User: The target is the C-terminal domain-containing protein of the bacterial transcription elongation factor GreA/GreB type: MVMIDLKQKIEKEIRSVDRQIKQTATERDESATPMESQHDQTRQVANQLYNSLLEERKKLMELRGGLSKYHSVFSMLNTVDGSTRKYFIVPNGLGGTEEEGVTLLSEKTPLAKNLSGKIVGNEFEINGQKLRIKKIEENV
The starting nanobody, numbered sequentially along its chain, is: EVQLVESGGGLVQAGGSLRLFCAASGFSIKKSPMAWLRQAPGKRREWVALIIKGGVISYADSVKDRFTISRDNAKNTVSLQMNSLKPEDTAIYFCARIESVSDILWGQGTQVTVSS

Predicted starting complex, target first:
Amino acid sequence: MVMIDLKQKIEKEIRSVDRQIKQTATERDESATPMESQHDQTRQVANQLYNSLLEERKKLMELRGGLSKYHSVFSMLNTVDGSTRKYFIVPNGLGGTEEEGVTLLSEKTPLAKNLSGKIVGNEFEINGQKLRIKKIEENV
Amino acid sequence: EVQLVESGGGLVQAGGSLRLFCAASGFSIKKSPMAWLRQAPGKRREWVALIIKGGVISYADSVKDRFTISRDNAKNTVSLQMNSLKPEDTAIYFCARIESVSDILWGQGTQVTVSS
């Protein structure tokens, strides 16, 4: 049983994005004064950043709502050297760290893509390593 | 030292392609919004493309479907693939890190010249 709280991680990211949205909106409003008309580049950048952050926020909200599909933790055996590692496939942006002995693996990586749809006992080769799925357990 | 260094500019015929690179040092590009802007002779600097931390990408209408911004976190670089180049794309292209509207780090720029 693995207990990694993806919802909390996404909510932290949403709070960070919300702070950036507020800061960008404030700076955009300040650049719009008549005395700052020569700063069209500043307002243009602010508008694009603001709109991109709003889009990012929407994607994070949707991801938070769809977390049920990220639940499997893979215990992998390297059949050449006998080593084992645990991987939890997570949304892109949350990968690249290790928690409680489990490597958080971005779904966009080649390894994550190779794991999709496979079951215990399946083997595959990636980056010159032969890997076998030893166990699949649930992240609670 | 925190800096951005652009490369890959040059002279190209209309319809051609170029790939620009922006190497960052002193900070990690994955944590900040990164952008390309350009300035044609006698014109204001204009936004071209933006990629933010979460991977959302946006483009100016004039370059949409012809230019592609990408980020290589391992090499700490941002790139701009420019296809189907037109003479109006002639400009100095700048890479920027945008921490906030008031906190923008600029590169020195790289010249792109598109001959008709």
How does it sit?

Expert: Mostly against the target's helices. Its CDR2 residues I52 and V56 lie against the target's S52 and E56, and its K53 pairs with E13. In CDR3, S100, V101 and S102 hydrogen-bond to the target's E27. Framework residues meet the target's D40, Q41, Q44 and Q48, while P33 in CDR1 rests on L49. All structures and effects on binding here are computed predictions, not measurements. Each trial is compared with the parent, the best design so far.

User: Do L to I at position 50, I to V at 98 and I to L at 104 together weaken predicted binding?

Expert: Yes, greatly. In the parent, L50 rests on the target's Q48 and I98 on V45, which I104 only grazes. The variant has no reliable pose, so its contacts cannot explain why such conservative substitutions fare so badly.

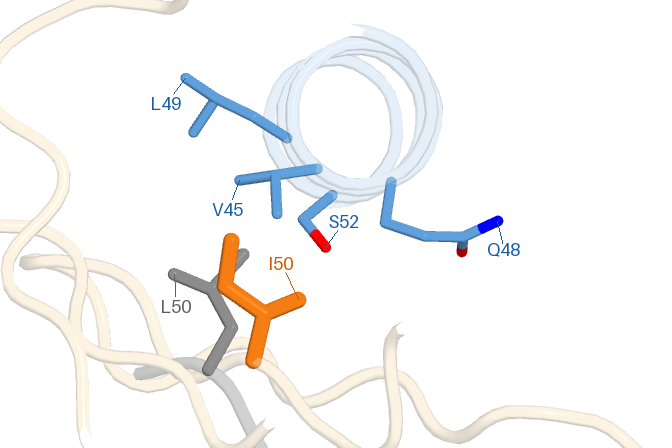
L to I at position 50 near the target's Q48 and L49, with the old side chain gray, the new one orange and target residues blue. In every panel, a dashed line is a polar contact in that particular model; the text goes by what most predictions agree on, which may be fewer bonds.

User: Would a variant with K to R at position 30 and S to R at both 100 and 102 be expected to bind less well?

Expert: No, better, and it becomes the parent. Both serines hydrogen-bonded to the target's E27. Now R100 forms a salt bridge with E27 and lies against Q23, while R102 reaches E36 for another. Long, positive side chains plausibly suit this acidic patch. Position 30 makes no lasting contact either way, though no substitution is isolated here.

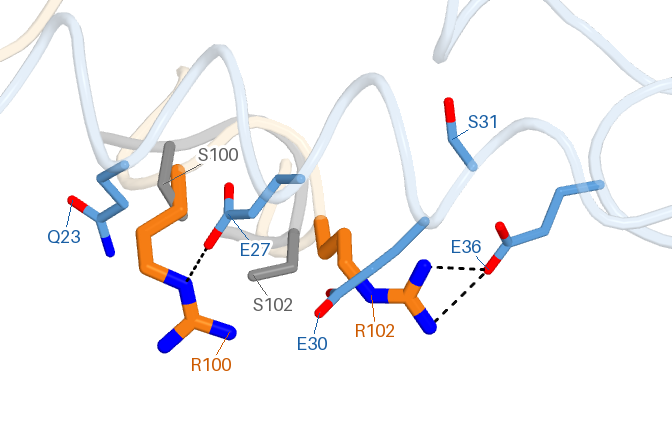
S to R at positions 100 and 102, with the target's Q23, E27 and E36.

User: Predicted gain, loss or no change from G to D at position 54, V to L at 101 and R to M at 102?

Expert: A large loss, with no dependable pose. The parent's V101 fits against the target's E27, T42 and A46, and its G54 sits beside E56. Leucine might crowd the first site and aspartate be repelled at the second, while methionine cannot keep the E36 salt bridge.

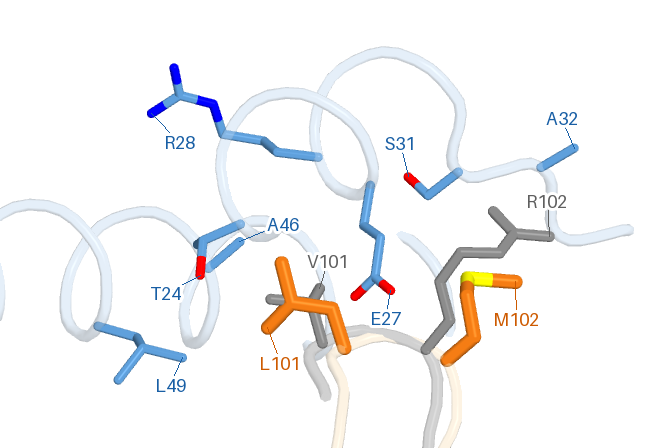
V to L at position 101 and R to M at 102, with the target's E27, S31 and A46.

User: Do I to Y at position 52, G to T at 54 and I to R at 98 compromise predicted recognition?

Expert: Yes, severely, leaving the pose uncertain. The binder's I52 had nestled against the target's S52, L53 and E56, and I98 against V45. A bulky ring or a charge may fit those spots poorly, but the culprit is unclear.

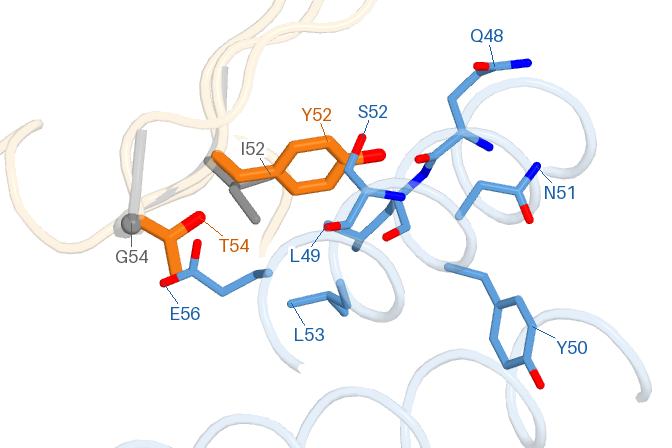
I to Y at position 52 and G to T at 54, overlaid on the parent's pose near the target's S52, L53 and E56.

User: Assume R to H at position 100 and V to Y at 101. Is binding predicted to drop?

Expert: Yes. H100 only brushes the target's Q23 and E27, losing the salt bridge. Y101 keeps the backbone hydrogen bond to E27 but leaves T42 and A46, and R102 no longer rests on E27. The loop appears less well seated.

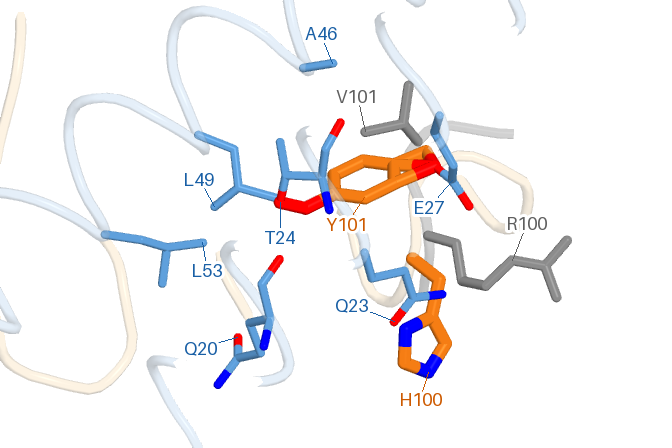
R to H at position 100 and V to Y at 101, with the target's Q23, E27 and A46.

User: Do K to R at position 53, R to D at 100 and R to P at 102 raise, lower or preserve predicted binding?

Expert: They lower it sharply. R53 bonds with the target's E13 and S16, where this parent's lysine only skims E13. However, D100 has no stable contact and P102 hardly reaches E27 or T42. Losing both CDR3 salt bridges and placing an acid near E27 probably outweighs any benefit.

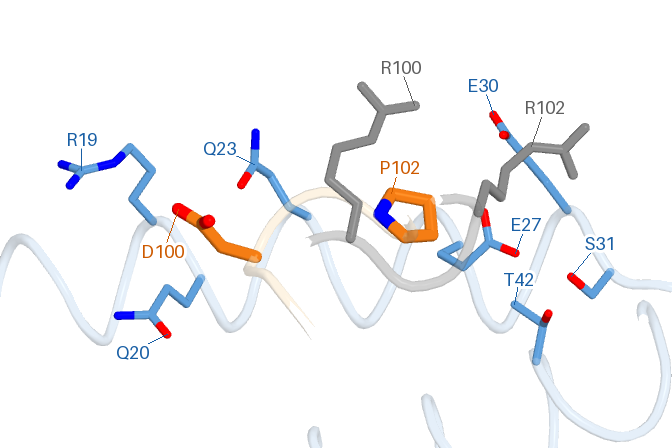
R to D at position 100 and R to P at 102, with the target's Q23, E27 and T42.

User: Do G to F at position 54 and R to S at 100 weaken modelled binding?

Expert: No, it looks about level, so the parent stays. Where glycine hardly met the target, F54 lies against E13, E56, L60, G93 and L94. S100 trades the E27 salt bridge for a hydrogen bond. A gain and a loss may cancel, or both may be small.

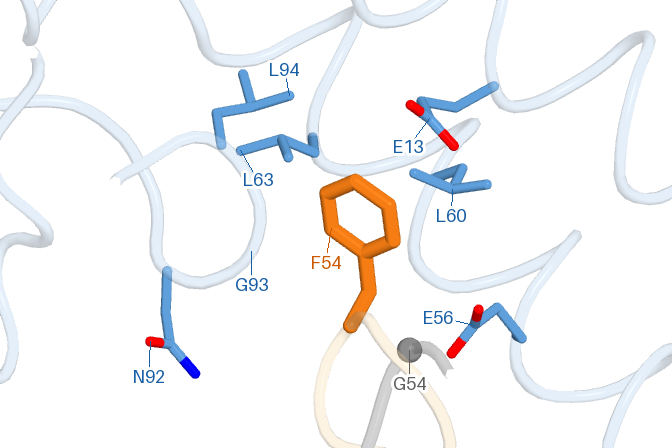
G to F at position 54, with the target's E13, E56, L60 and L94.

User: Would R to L at position 102 be expected to bind less well?

Expert: No, about as well, and the parent is kept. Leucine gives up the salt bridge to the target's E36 but still leans on E27 and adds a backbone hydrogen bond to it. That salt bridge therefore seems dispensable.

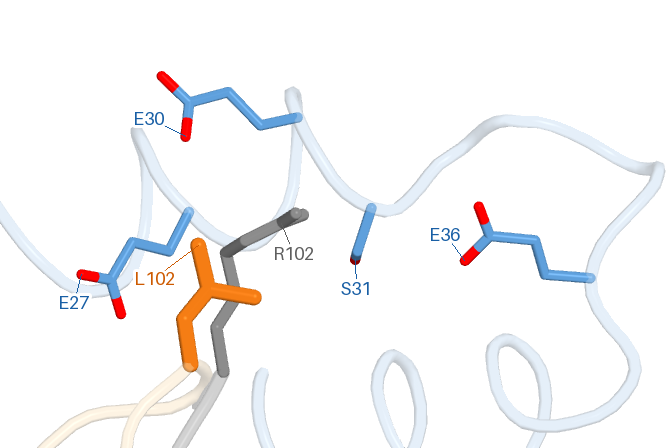
R to L at position 102, with the target's E27 and E36.

User: Predicted gain, loss or no change from R to I at position 100 and R to G at 102?

Expert: A loss. I100 shifts from the target's E27 toward Q20, Q23 and T24, and G102 holds no contact. The binder's V101 also loses its backbone bond to E27 and its contact with A46, suggesting that its neighbours help position it.

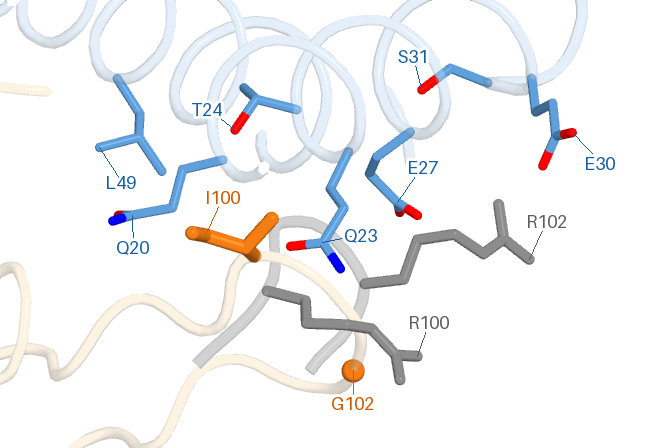
R to I at position 100 and R to G at 102, with the target's Q20, Q23, T24 and E27.

User: Do G to F at position 54 and V to T at 56 compromise predicted recognition?

Expert: No, it improves, and both carry forward. F54 again fills the space by the target's E13, L60, G93 and L94, with backbone bonds to E56 and K59. T56 keeps valine's packing and adds hydrogen bonds to the target's E56, which also gains a backbone bond from the binder's K53. Ring packing and a well-placed hydroxyl may both contribute.

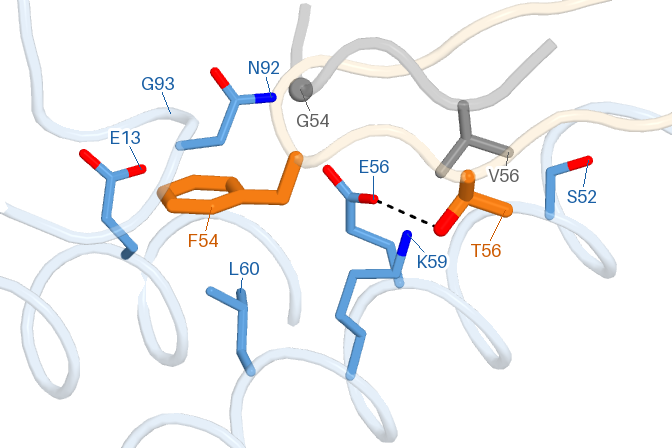
G to F at position 54 and V to T at 56, with the target's E13, E56, K59 and L60.

User: Assume F to L at position 54, R to K at 100 and V to Y at 101. Is binding predicted to drop?

Expert: Yes. The smaller L54 no longer reaches the target's G93 and L94, and K100 loses the E27 salt bridge despite its charge. Y101 adds contacts with the target's R28 and S31, which apparently do not compensate.

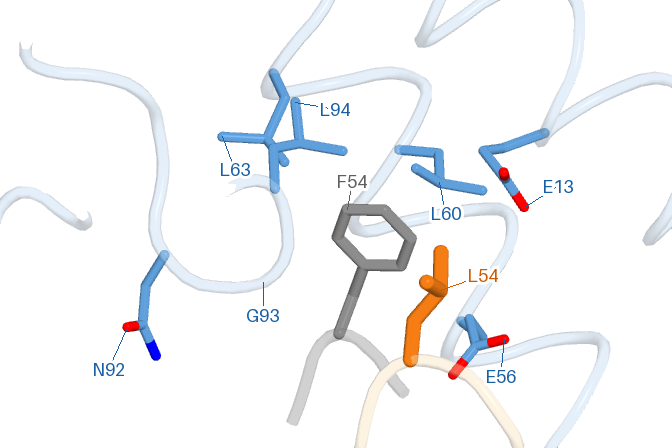
F to L at position 54, with the target's L60, G93 and L94.

User: Does I to L at position 52 raise, lower or preserve predicted binding?

Expert: It raises it, giving a new parent. Both residues touch the target's S52, L53 and E56, so the contacts do not explain the gain. Leucine, branching farther from the backbone, may simply fit the helix better.

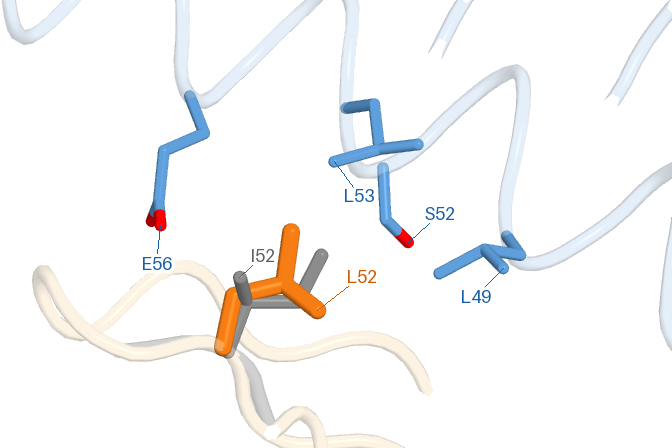
I to L at position 52, with the target's S52, L53 and E56.

User: Do L to I at position 52, S to R at 58 and R to K at 102 weaken predicted binding?

Expert: Yes. R58 exchanges a hydrogen bond to the target's S52 for bonds to Q48 and E55, and K102 pairs with E30 instead of E36. Returning to isoleucine undoes an isolated gain, which could account for the decline despite the new salt bridges.

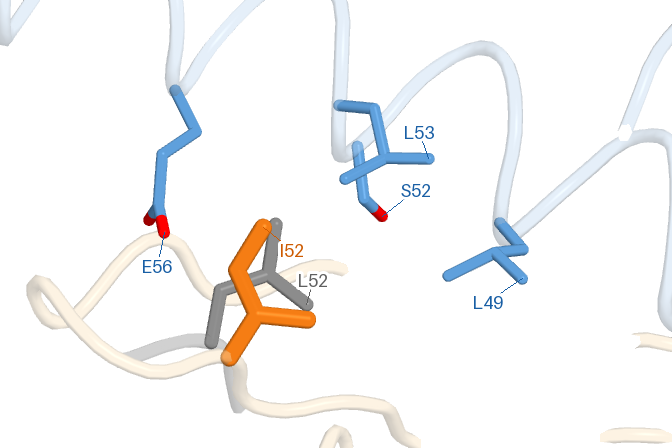
L to I at position 52, with the target's L49, S52, L53 and E56.

User: Would T to I at position 56, R to S at 100 and V to Y at 101 be expected to bind less well?

Expert: Yes. I56 still packs against the helix but loses the hydrogen bonds to the target's E56, and S100 replaces the E27 salt bridge with a hydrogen bond. Y101 gains a bond to the target's S31. Every variant with this tyrosine has declined, though always alongside other substitutions.

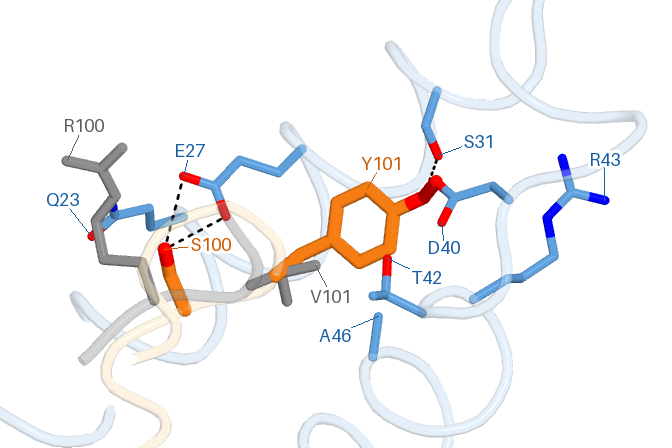
R to S at position 100 and V to Y at 101, with the target's Q23, E27 and S31.

User: Predicted gain, loss or no change from L to W at position 50 and K to T at 53?

Expert: A large loss. W50 spreads from the target's L49 onto Q48 and S52, but the binder's P33 loses L49 and its W47 loses the backbone bond to Q44, so the ring may displace its neighbours. T53 also forfeits the salt bridge to the target's E13.

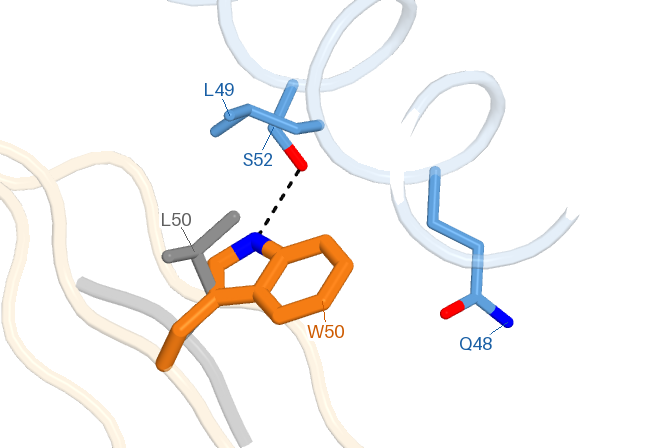
L to W at position 50, with the target's Q48, L49 and S52.

User: Do P to Y at position 33 and T to K at 56 compromise predicted recognition?

Expert: Yes, badly. Y33 keeps the target's L49 and adds Q20 and L53, but K56 loses all of threonine's contacts with E56, despite the complementary charge. Those lost bonds may matter, as may replacing a rigid proline.

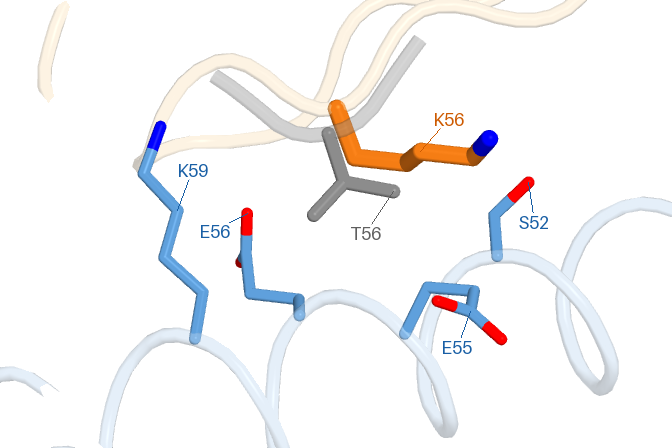
T to K at position 56, with the target's S52, E55 and E56.

User: Assume R to Q at position 100. Is binding predicted to drop?

Expert: No, it stays about level, and the parent is retained. Glutamine loses the salt bridge to the target's E27 but hydrogen-bonds to Q23. A long, neutral, polar side chain can apparently stand in for arginine.

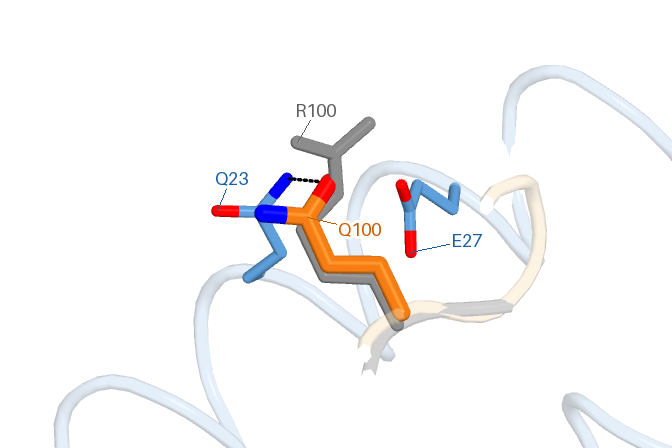
R to Q at position 100, with the target's Q23 and E27.

User: Which design comes out best, and what does this target want?

Expert: The best, predicted to bind far better than the start and with a confident interface, is: EVQLVESGGGLVQAGGSLRLFCAASGFSIRKSPMAWLRQAPGKRREWVALILKFGTISYADSVKDRFTISRDNAKNTVSLQMNSLKPEDTAIYFCARIERVRDILWGQGTQVTVSS

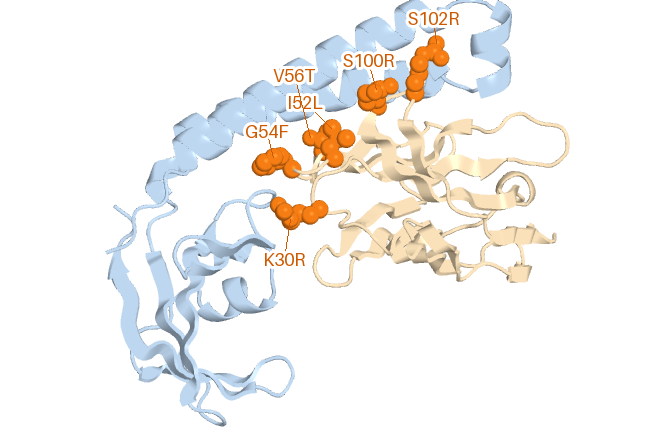
The final complex, with the target pale blue, the binder pale orange and side chains that differ from the start as orange spheres.

It carries R30, L52, F54, T56, R100 and R102. In CDR2, the predictions favor leucine at 52 against the target's helix and a positive residue at 53 facing E13. They also favor, as a pair, phenylalanine at 54 reaching the target's L60 and L94 and threonine at 56 bonding to E56.

In CDR3, they favor a compact valine at 101 against the target's T42 and A46, its backbone bonded to E27. Flanking arginines suit the acidic surface, although glutamine at 100 or leucine at 102 is tolerated individually. The binder's P33, L50 and framework contacts around the target's Q41 to L49 complete the interface.

Judging from combined substitutions, the predictions disfavor acids facing the target's glutamates, larger residues at 33, 50 or 101, replacing I98, and removing both CDR3 arginines together. Extra contacts are no guarantee of better predicted binding when existing ones are lost.